# Mutating a nanobody against a bacterial COQ10 START domain protein

Our target was the bacterial Coenzyme Q-binding protein COQ10 START domain-containing protein: MKFEQNRGDGWAFEVEQRFHQSRSELFEYFGDAGNLEEITPPWLNFRILTPAPIEMSVGTLIDYKLRLRFVPVRWRTEIQVWEPPYCFVDSQLRGPYKKWIHEHTFEEIDGGTLMRDRVMYDVPGGKLIHDLIVRPDLEKIFHYRQIKLAVRFGEFENTRTAIGALNE

We started from this nanobody, numbered sequentially rather than by an antibody scheme: QLQLVESGGGLVQAGGSMRLSCAASGSISGRAFGWHRQAPGKQRELVAAILGTSYILDDSVKGRFTISRDNTKNTVYLQMNSLKVEDTAVYYCARYIRRRKDPDQYWGQGTQVTVSS

Modelled complex:
């Protein structure tokens, strides 16, 4: 994970993972809100409140609840971009952040797909609260997500970039 | 060829400790590895997984088990403390690498862990 600060305008981070699956397969998995519970850490006690099935399109609202450091939180997200199988973007309309915009992109690469998460966010309490609480929590949450995805889909080995090194 | 060899299993009394080792035939750096277990009559379940310096633990073992790695020895470890009879299973090491083939993960032969009351 790479974290960056935007000149007093909050923070951003990126996570990249490579998978053998096609963009369509991955988009179908990540675009199904029901699958989010599987990759969300259990200590968050995450639950989707919006009844299934959830029709995904621009403007779709999804309500969920979770627990941040023993504090129950309700969160409303809106789908701002929906472009299967290439990308989607969701943002916080109501929740604990001043800003939370989550971009999901799926880029075709030789032998698989490069999936990228980019989150642009800001927090109440400024840099001190961010550095002591929010950033460490985000690292734990997205590390959990990365490992769960590796277990489910497997890590990618790019045969094109490893000419003669990979014999299957 | 990828090879995974588990060791360290055996018989232990409830409340005891045990460390499992998974020796890989190649570099483990930059790759996800994990421990799964299969009790008699049950499906194989994830116990712990590690990617670089980050890890997860199943809720049933949190606070009791620790996963770690030594890149210089190409070995992944599972430290099991406060063992319960319910932890009795064959423990398998896994490497999560695929060539668009599912569910073919690379597995070791397994090592039996038996916890007696």
């Amino acid at each position: 994970m790479k974290f960056e600060q935007n000149r007093g305008d909050g923070w951003a981070f990126e996570v990249e993972q490579r998978f053998h699956q096609s963009r369509s397969e991955l988009f179908e998995y990540f675009g199904d809100a029901g699958n989010l519970e599987e990759i969300t850490p259990p200590w968050l006690n995450f639950r989707i409140l919006t009844p299934a099935p959830i029709e995904m399109s621009v403007g779709t609202l999804i309500d969920y609840k979770l627990r941040l450091r023993f504090v129950p939180v309700r969160w409303r997200t809106e789908i701002q971009v929906w472009e299967p199988p290439y990308c989607f973007v969701d943002s916080q309309l109501r929740g604990p952040y001043k800003k939370w915009i989550h971009e999901h992109t799926f880029e075709e690469i030789d032998g698989g797909t490069l999936m990228r998460d980019r989150v642009m966010y800001d927090v109440p309490g400024g840099k001190l609260i961010h550095d002591l609480i929010v950033r460490p929590d985000l690292e734990k949450i997205f590390h959990y997500r990365q490992i769960k995805l590796a277990v489910r889909f497997g890590e990618f080995e790019n045969t094109r970039t490893a000419i003669g090194a990979l014999n299957e | 060829q990828l090879q995974l060899v588990e060791s360290g299993g055996g018989l232990v009394q409830a409340g005891g400790s045990m460390r499992l080792s998974c020796a890989a035939s190649g570099s483990i750096s930059g790759r996800a590895f994990g421990w799964h277990r299969q009790a008699p009559g049950k499906q194989r379940e994830l116990v712990a997984a590690i990617l670089g310096t980050s890890y997860i633990l199943d809720d049933s073992v949190k606070g009791r088990f620790t996963i770690s790695r030594d890149n210089t020895k190409n070995t992944v470890y599972l430290q099991m403390n406060s063992l319960k009879v319910e932890d009795t299973a064959v423990y398998y090491c896994a490497r999560y690498i695929r060539r668009r083939k599912d569910p073919d993960q690379y597995w070791g032969q397994g090592t039996q862990v038996t916890v007696s009351s």

Every structure and binding effect here was computed, and none was measured.

## CDR3 and the neighboring loops

Our first variant, T53D/R98S/K101G, was predicted to gain affinity. The binder's Arg98 had reached out to hydrogen-bond with the target backbone at Val151 and Arg152. Ser98 instead bonded to the target's Gln21 and Phe153 and paired backbone to backbone with Glu155, so perhaps the shorter side chain let the loop settle closer. Binder positions 53 and 101 made no lasting contact, but we could not divide the credit. This variant became the current lead.

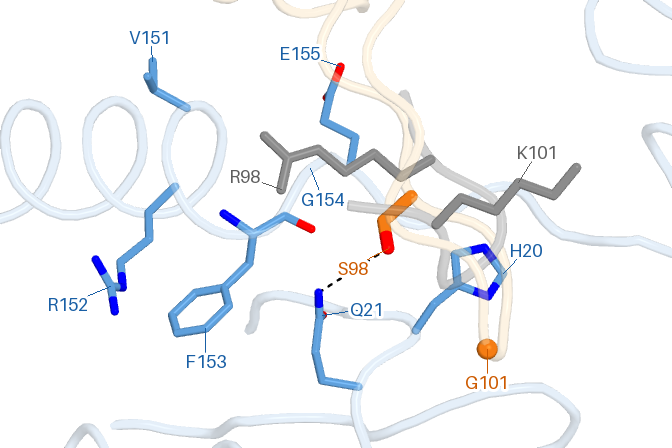
R98S and K101G near target His20, Gln21 and Val151 through Glu155, with old side chains gray, new ones orange and target residues blue. These views use one predicted model apiece and draw its polar contacts as dashes; the description keeps to bonds found in a majority of the models.

After Q105T, the binder was expected to bind about as before. Its Gln105 had hydrogen-bonded to the backbone of target Val151, and the shorter threonine lost that contact. The bond apparently contributed little, and we kept the current lead.

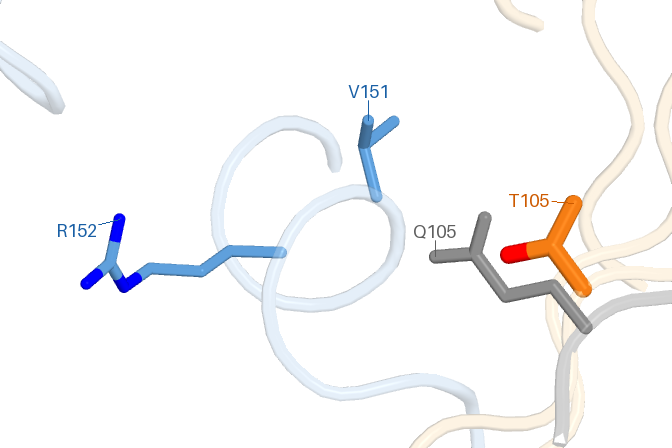
Q105T beside target Val151 and Arg152.

For the I28V variant, predicted binding improved. Neither isoleucine nor valine at this CDR1 position stayed in touch with the target, so the contacts offered no explanation. Val28 joined the three earlier mutations in the current lead.

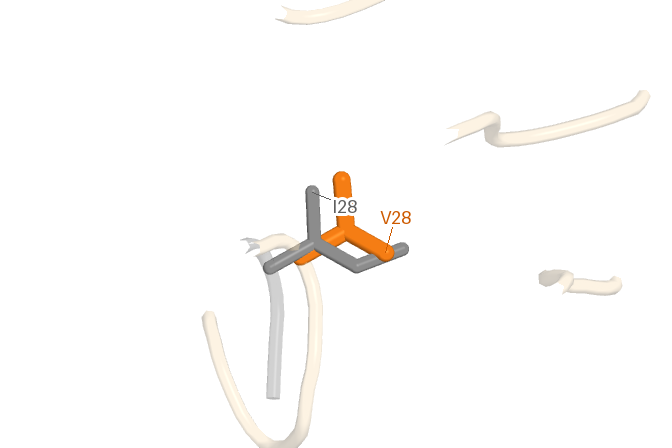
I28V, with no target residue close enough to draw.

## Around target Ala150, Val151 and Glu155

The A32L/L51D/I97V variant was predicted to lose a great deal of affinity. In CDR1, Ala32 had rested against target Glu155 and bonded to it through the binder backbone. Leucine kept both contacts while pressing on target Ala150 and Val151. In CDR2, Asp51 exchanged leucine's hydrophobic contact with target Ile147 for a negative charge near Glu155. Val97, like isoleucine, lay against target Glu157. Crowding and repulsion were both plausible causes.

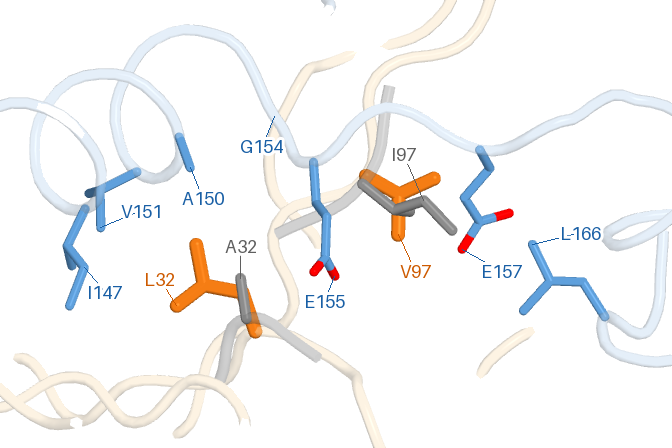
A32L and I97V among target residues including Ala150, Val151, Glu155 and Glu157.

After A32L/S54G/Y55T, the binder was expected to bind more loosely. Leu32 again reached target Ala150 and Val151, while the binder's Gly54 and Thr55 only grazed the target helix, much like their predecessors. In CDR3, Gln105 lost its bond to target Val151, and Ser98 gained one to the backbone of target Phe153.

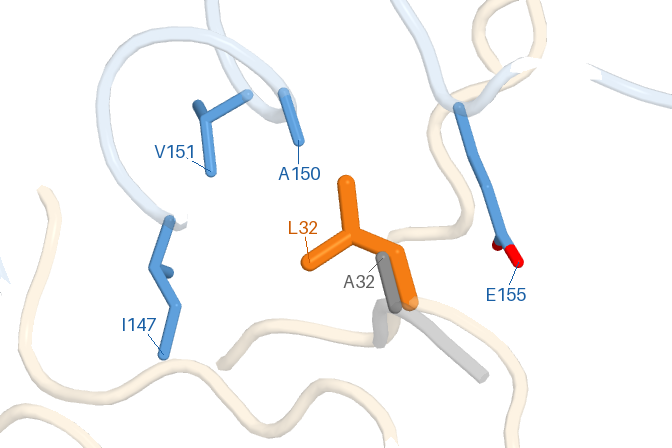
A32L facing target Ile147, Ala150, Val151 and Glu155.

For L51F/R95S/S98R, computed binding deteriorated sharply. The binder's Arg95 had formed salt bridges with target Glu155 and Glu157, and the short, neutral serine lost both. Phe51 kept contact with target Ile147 and added His143, while Arg98 preserved serine's backbone bonds. The binder also shifted, separating its Ala32 from target Glu155 and its Asp59 from target Pro42. The missing salt bridges were a reasonable suspect, though R95S was never tried alone.

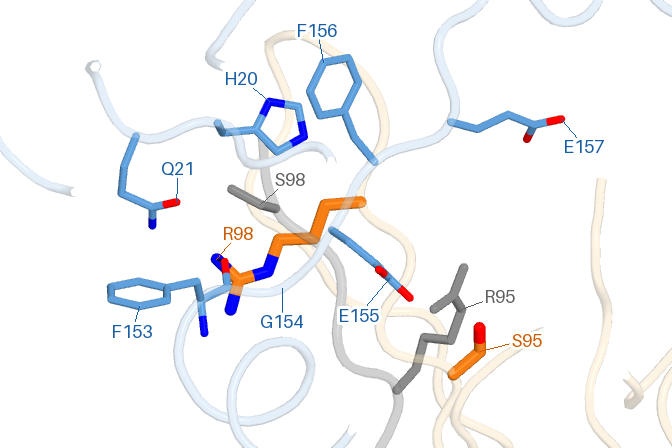
S98R and R95S near target His20, Gln21 and Phe153 through Glu157.

A32L on its own was predicted to lose much of the current lead's affinity. The backbone bond to target Glu155 survived, but the side chain now leaned on Ala150 and Val151 instead of that glutamate. Leucine ordinarily suits such hydrophobic neighbors, so the likely trouble was its size.

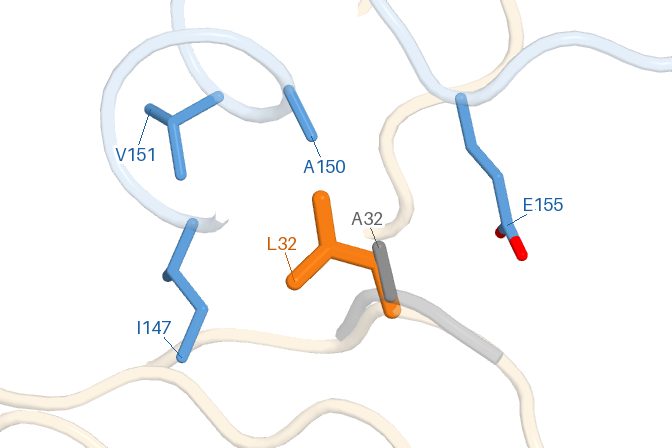
A32L alone, beside target Ile147, Ala150, Val151 and Glu155.

## CDR2 and CDR3 along the target helix

After S54G, the binder was expected to hold on about as well as before. Ser54 had only brushed target His143 and Ile147, and glycine made a backbone hydrogen bond to His143. The binder's Arg99 also came to rest on target Glu157. The serine side chain seemed dispensable, but with no clear gain, the current lead stood.

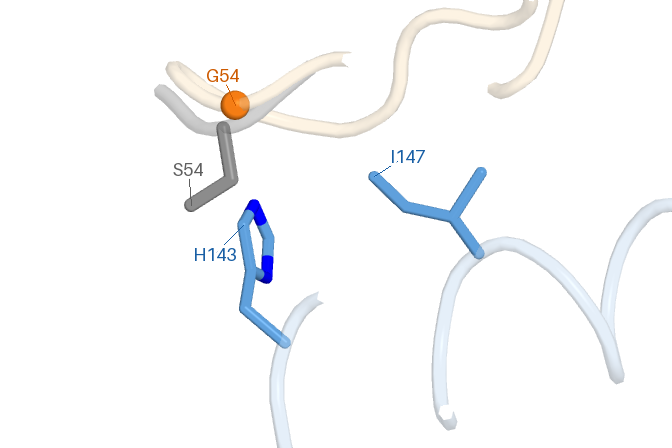
S54G next to target His143 and Ile147.

For Y96Q/D102Y/P103L, predicted binding fell steeply. The complex could not be modelled reliably, so we had only the old contacts to go on. The binder's Tyr96 had covered target Ala150 and Val151 and paired with the backbone of Glu155, whereas its Asp102 and Pro103 had made little or no contact. Losing the aromatic ring may have mattered, as may losing proline's restraint on the loop.

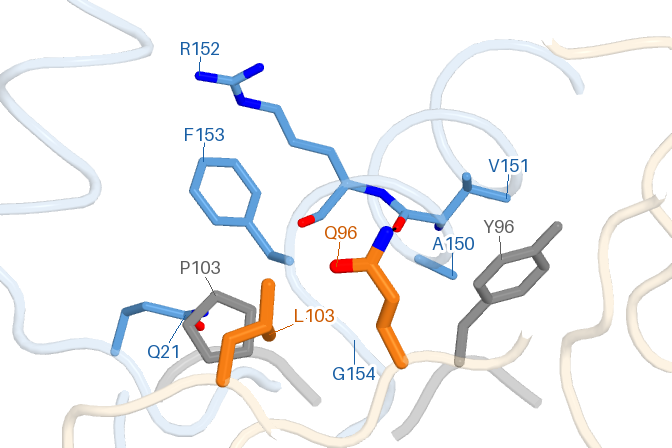
Y96Q and P103L with target Gln21 and Ala150 through Gly154.

The L51D variant was predicted to suffer a large loss of affinity. Aspartate still touched target Ile147, but it set a charge against that hydrophobic side chain and close to the target's negative Glu155. The binder shifted, and new contacts from its Ser98 and Arg99 to target Glu157 evidently did not compensate.

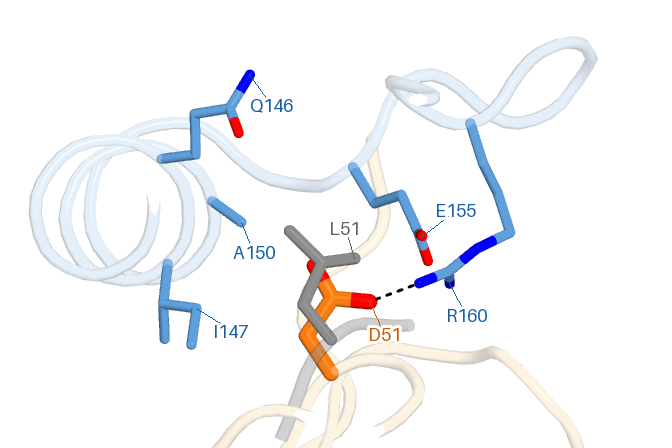
L51D near target Gln146, Ile147, Ala150, Glu155 and Arg160.

After I56F, the binder was expected to bind far more loosely. Its Ile56 had nestled among target Tyr144, Ile147 and Lys148, and phenylalanine lost the lysine contact. Both side chains are hydrophobic, which suggested that shape mattered here, with a flat ring fitting less well than a branched chain.

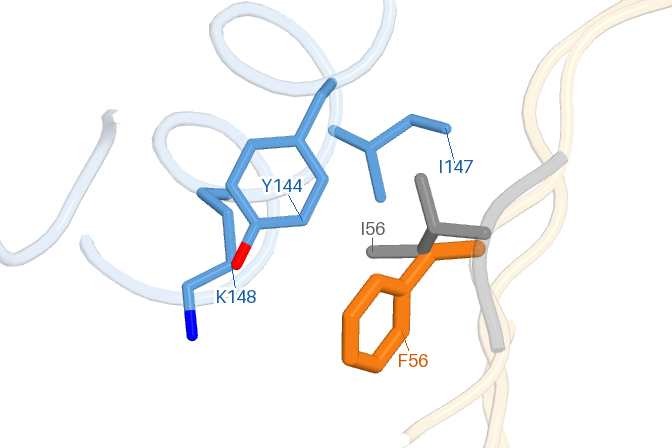
I56F against target Tyr144, Ile147 and Lys148.

For L51D/D102I/Q105T, modelled binding deteriorated greatly. Asp51 again sat near target Glu155, Thr105 dropped the bond to target Val151, and Ile102 merely skimmed target Gln21. CDR3 gained hydrogen bonds to Gln21, but the binder's Ala32, Ile97 and Ser98 lost contacts with target Glu155 or Glu157. Given its effect alone, L51D could have accounted for the decline.

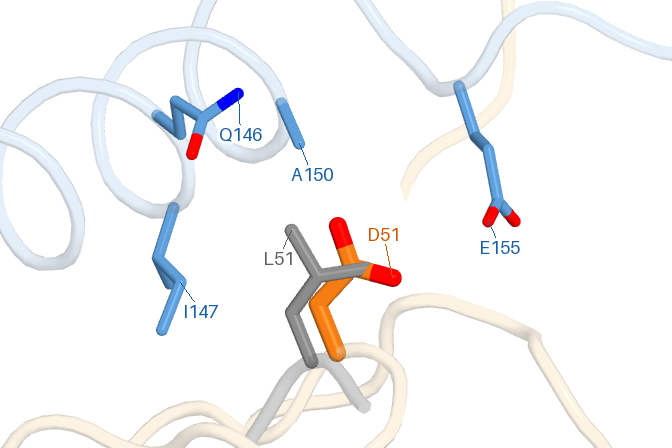
L51D beside target Gln146, Ile147, Ala150 and Glu155.

The A49M/Y55W/R99V variant was predicted to lose affinity heavily, and it yielded no dependable binding geometry. All three original residues had made only glancing contact, Ala49 and Tyr55 around target Ile147, and Arg99 near target His20 and Asn167. Extra bulk in CDR2 was one possibility, but the contacts could not settle it.

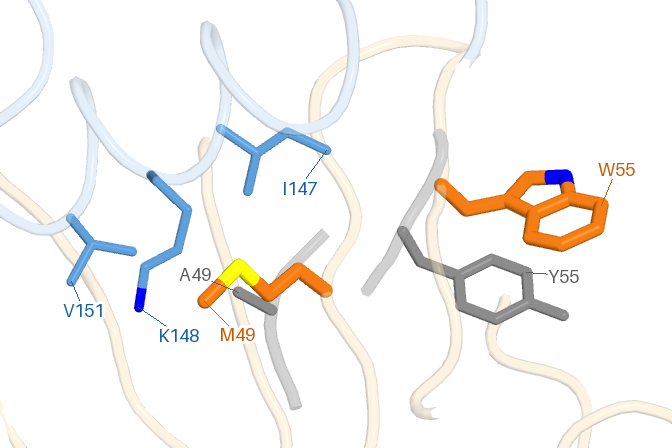
A49M and Y55W with target Ile147, Lys148 and Val151.

After I56Q/Y96L/Y106V, the binder was expected to bind much more weakly, and again its placement was uncertain. Its Tyr106 had made no persistent contact, but Ile56 and Tyr96 had both lain against the target helix. Making one polar and stripping the other of its ring may have weakened two hydrophobic contacts at once.

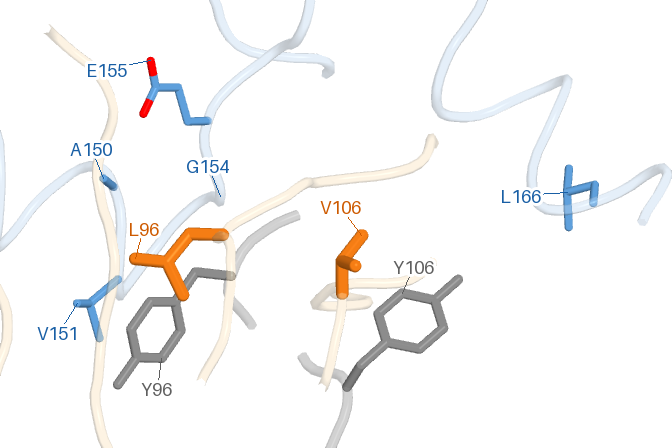
Y96L and Y106V with target Ala150, Val151, Gly154, Glu155 and Leu166.

For S54I/Y96N/R100L, predicted binding worsened substantially, and the binder docked in a different way. Ile54 now lay across target Trp43, Lys140, His143, Tyr144 and Ile147, and Leu100 met target Gly154, where Arg100 had brushed His20. Asn96, however, lost tyrosine's hold on target Ala150 and Val151 and its backbone bond to Glu155. The new hydrophobic contacts apparently could not replace the original arrangement.

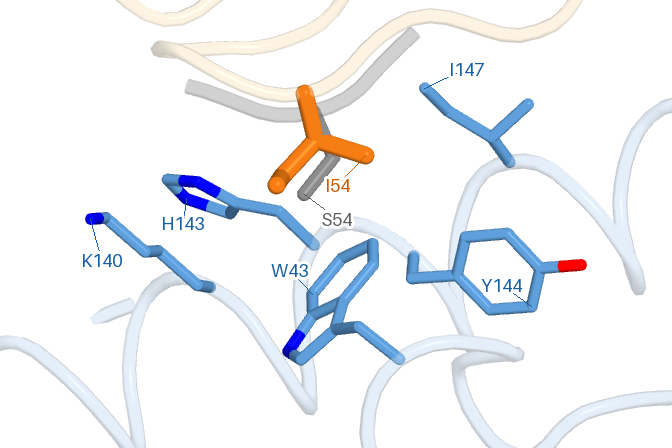
S54I near target Trp43, Lys140, His143, Tyr144 and Ile147, with the old binder laid onto the new pose.

## CDR1 beside target Glu155

The A32K variant was predicted to give up a great deal of affinity. Lysine formed a salt bridge with target Glu155 and touched Gln146, but alanine's backbone bond to Glu155 disappeared. The binder shifted, and its Arg95 lost its own bridge to that glutamate. In effect, one salt bridge replaced another, and as with leucine, the side chain was probably too large.

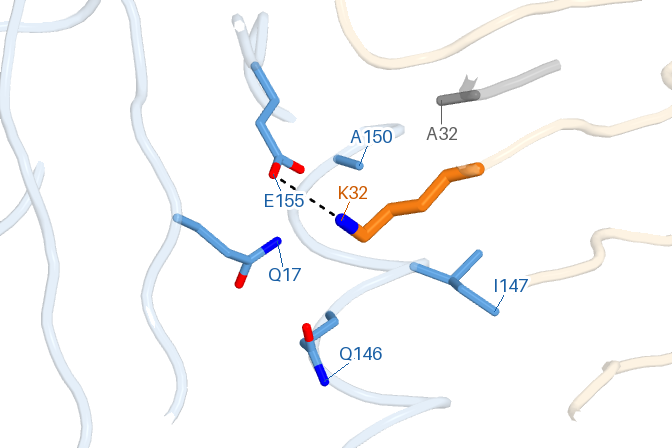
A32K among target Gln17, Gln146, Ile147, Ala150 and Glu155.

## The interface as a whole

Our best design was I28V/T53D/R98S/K101G, with a confidently modelled interface and far better predicted binding than the starting nanobody: QLQLVESGGGLVQAGGSMRLSCAASGSVSGRAFGWHRQAPGKQRELVAAILGDSYILDDSVKGRFTISRDNTKNTVYLQMNSLKVEDTAVYYCARYISRRGDPDQYWGQGTQVTVSS

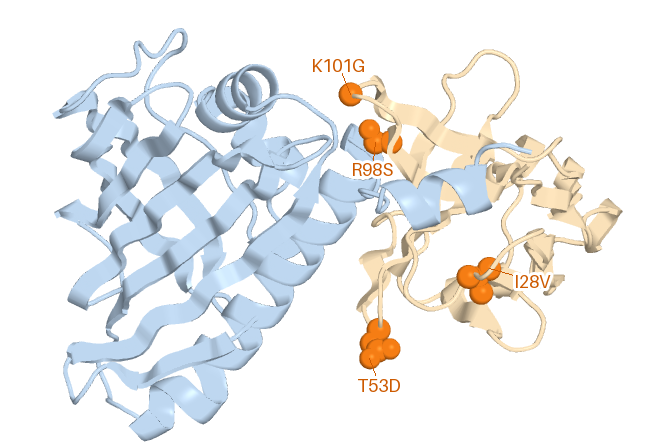
The final complex, with the target pale blue, the binder pale orange and the I28V/T53D/R98S/K101G side chains as orange spheres.

So what did this target want from a binder? Along its helix, the predictions favored well-fitted hydrophobic side chains: the binder's Leu51 on target Ile147, and its branched Ile56 among target Tyr144, Ile147 and Lys148. The binder's aromatic Tyr96 over target Ala150 and Val151 also looked important, although it was never changed alone.

At the target's acidic loop, they favored a small binder residue at 32, a positive Arg95 bridging target Glu155 and Glu157, and backbone bonds from the binder's Tyr96 and Ser98 to Glu155. The binder's Arg31 and Ile97 completed the contact with Glu157. Support for Arg95 and Ser98 came only from combined mutations, while Val28 helped without a direct contact.

The predictions argued against bulk at binder position 32, even with a complementary charge, against an acid at 51, and against an aromatic ring at 56.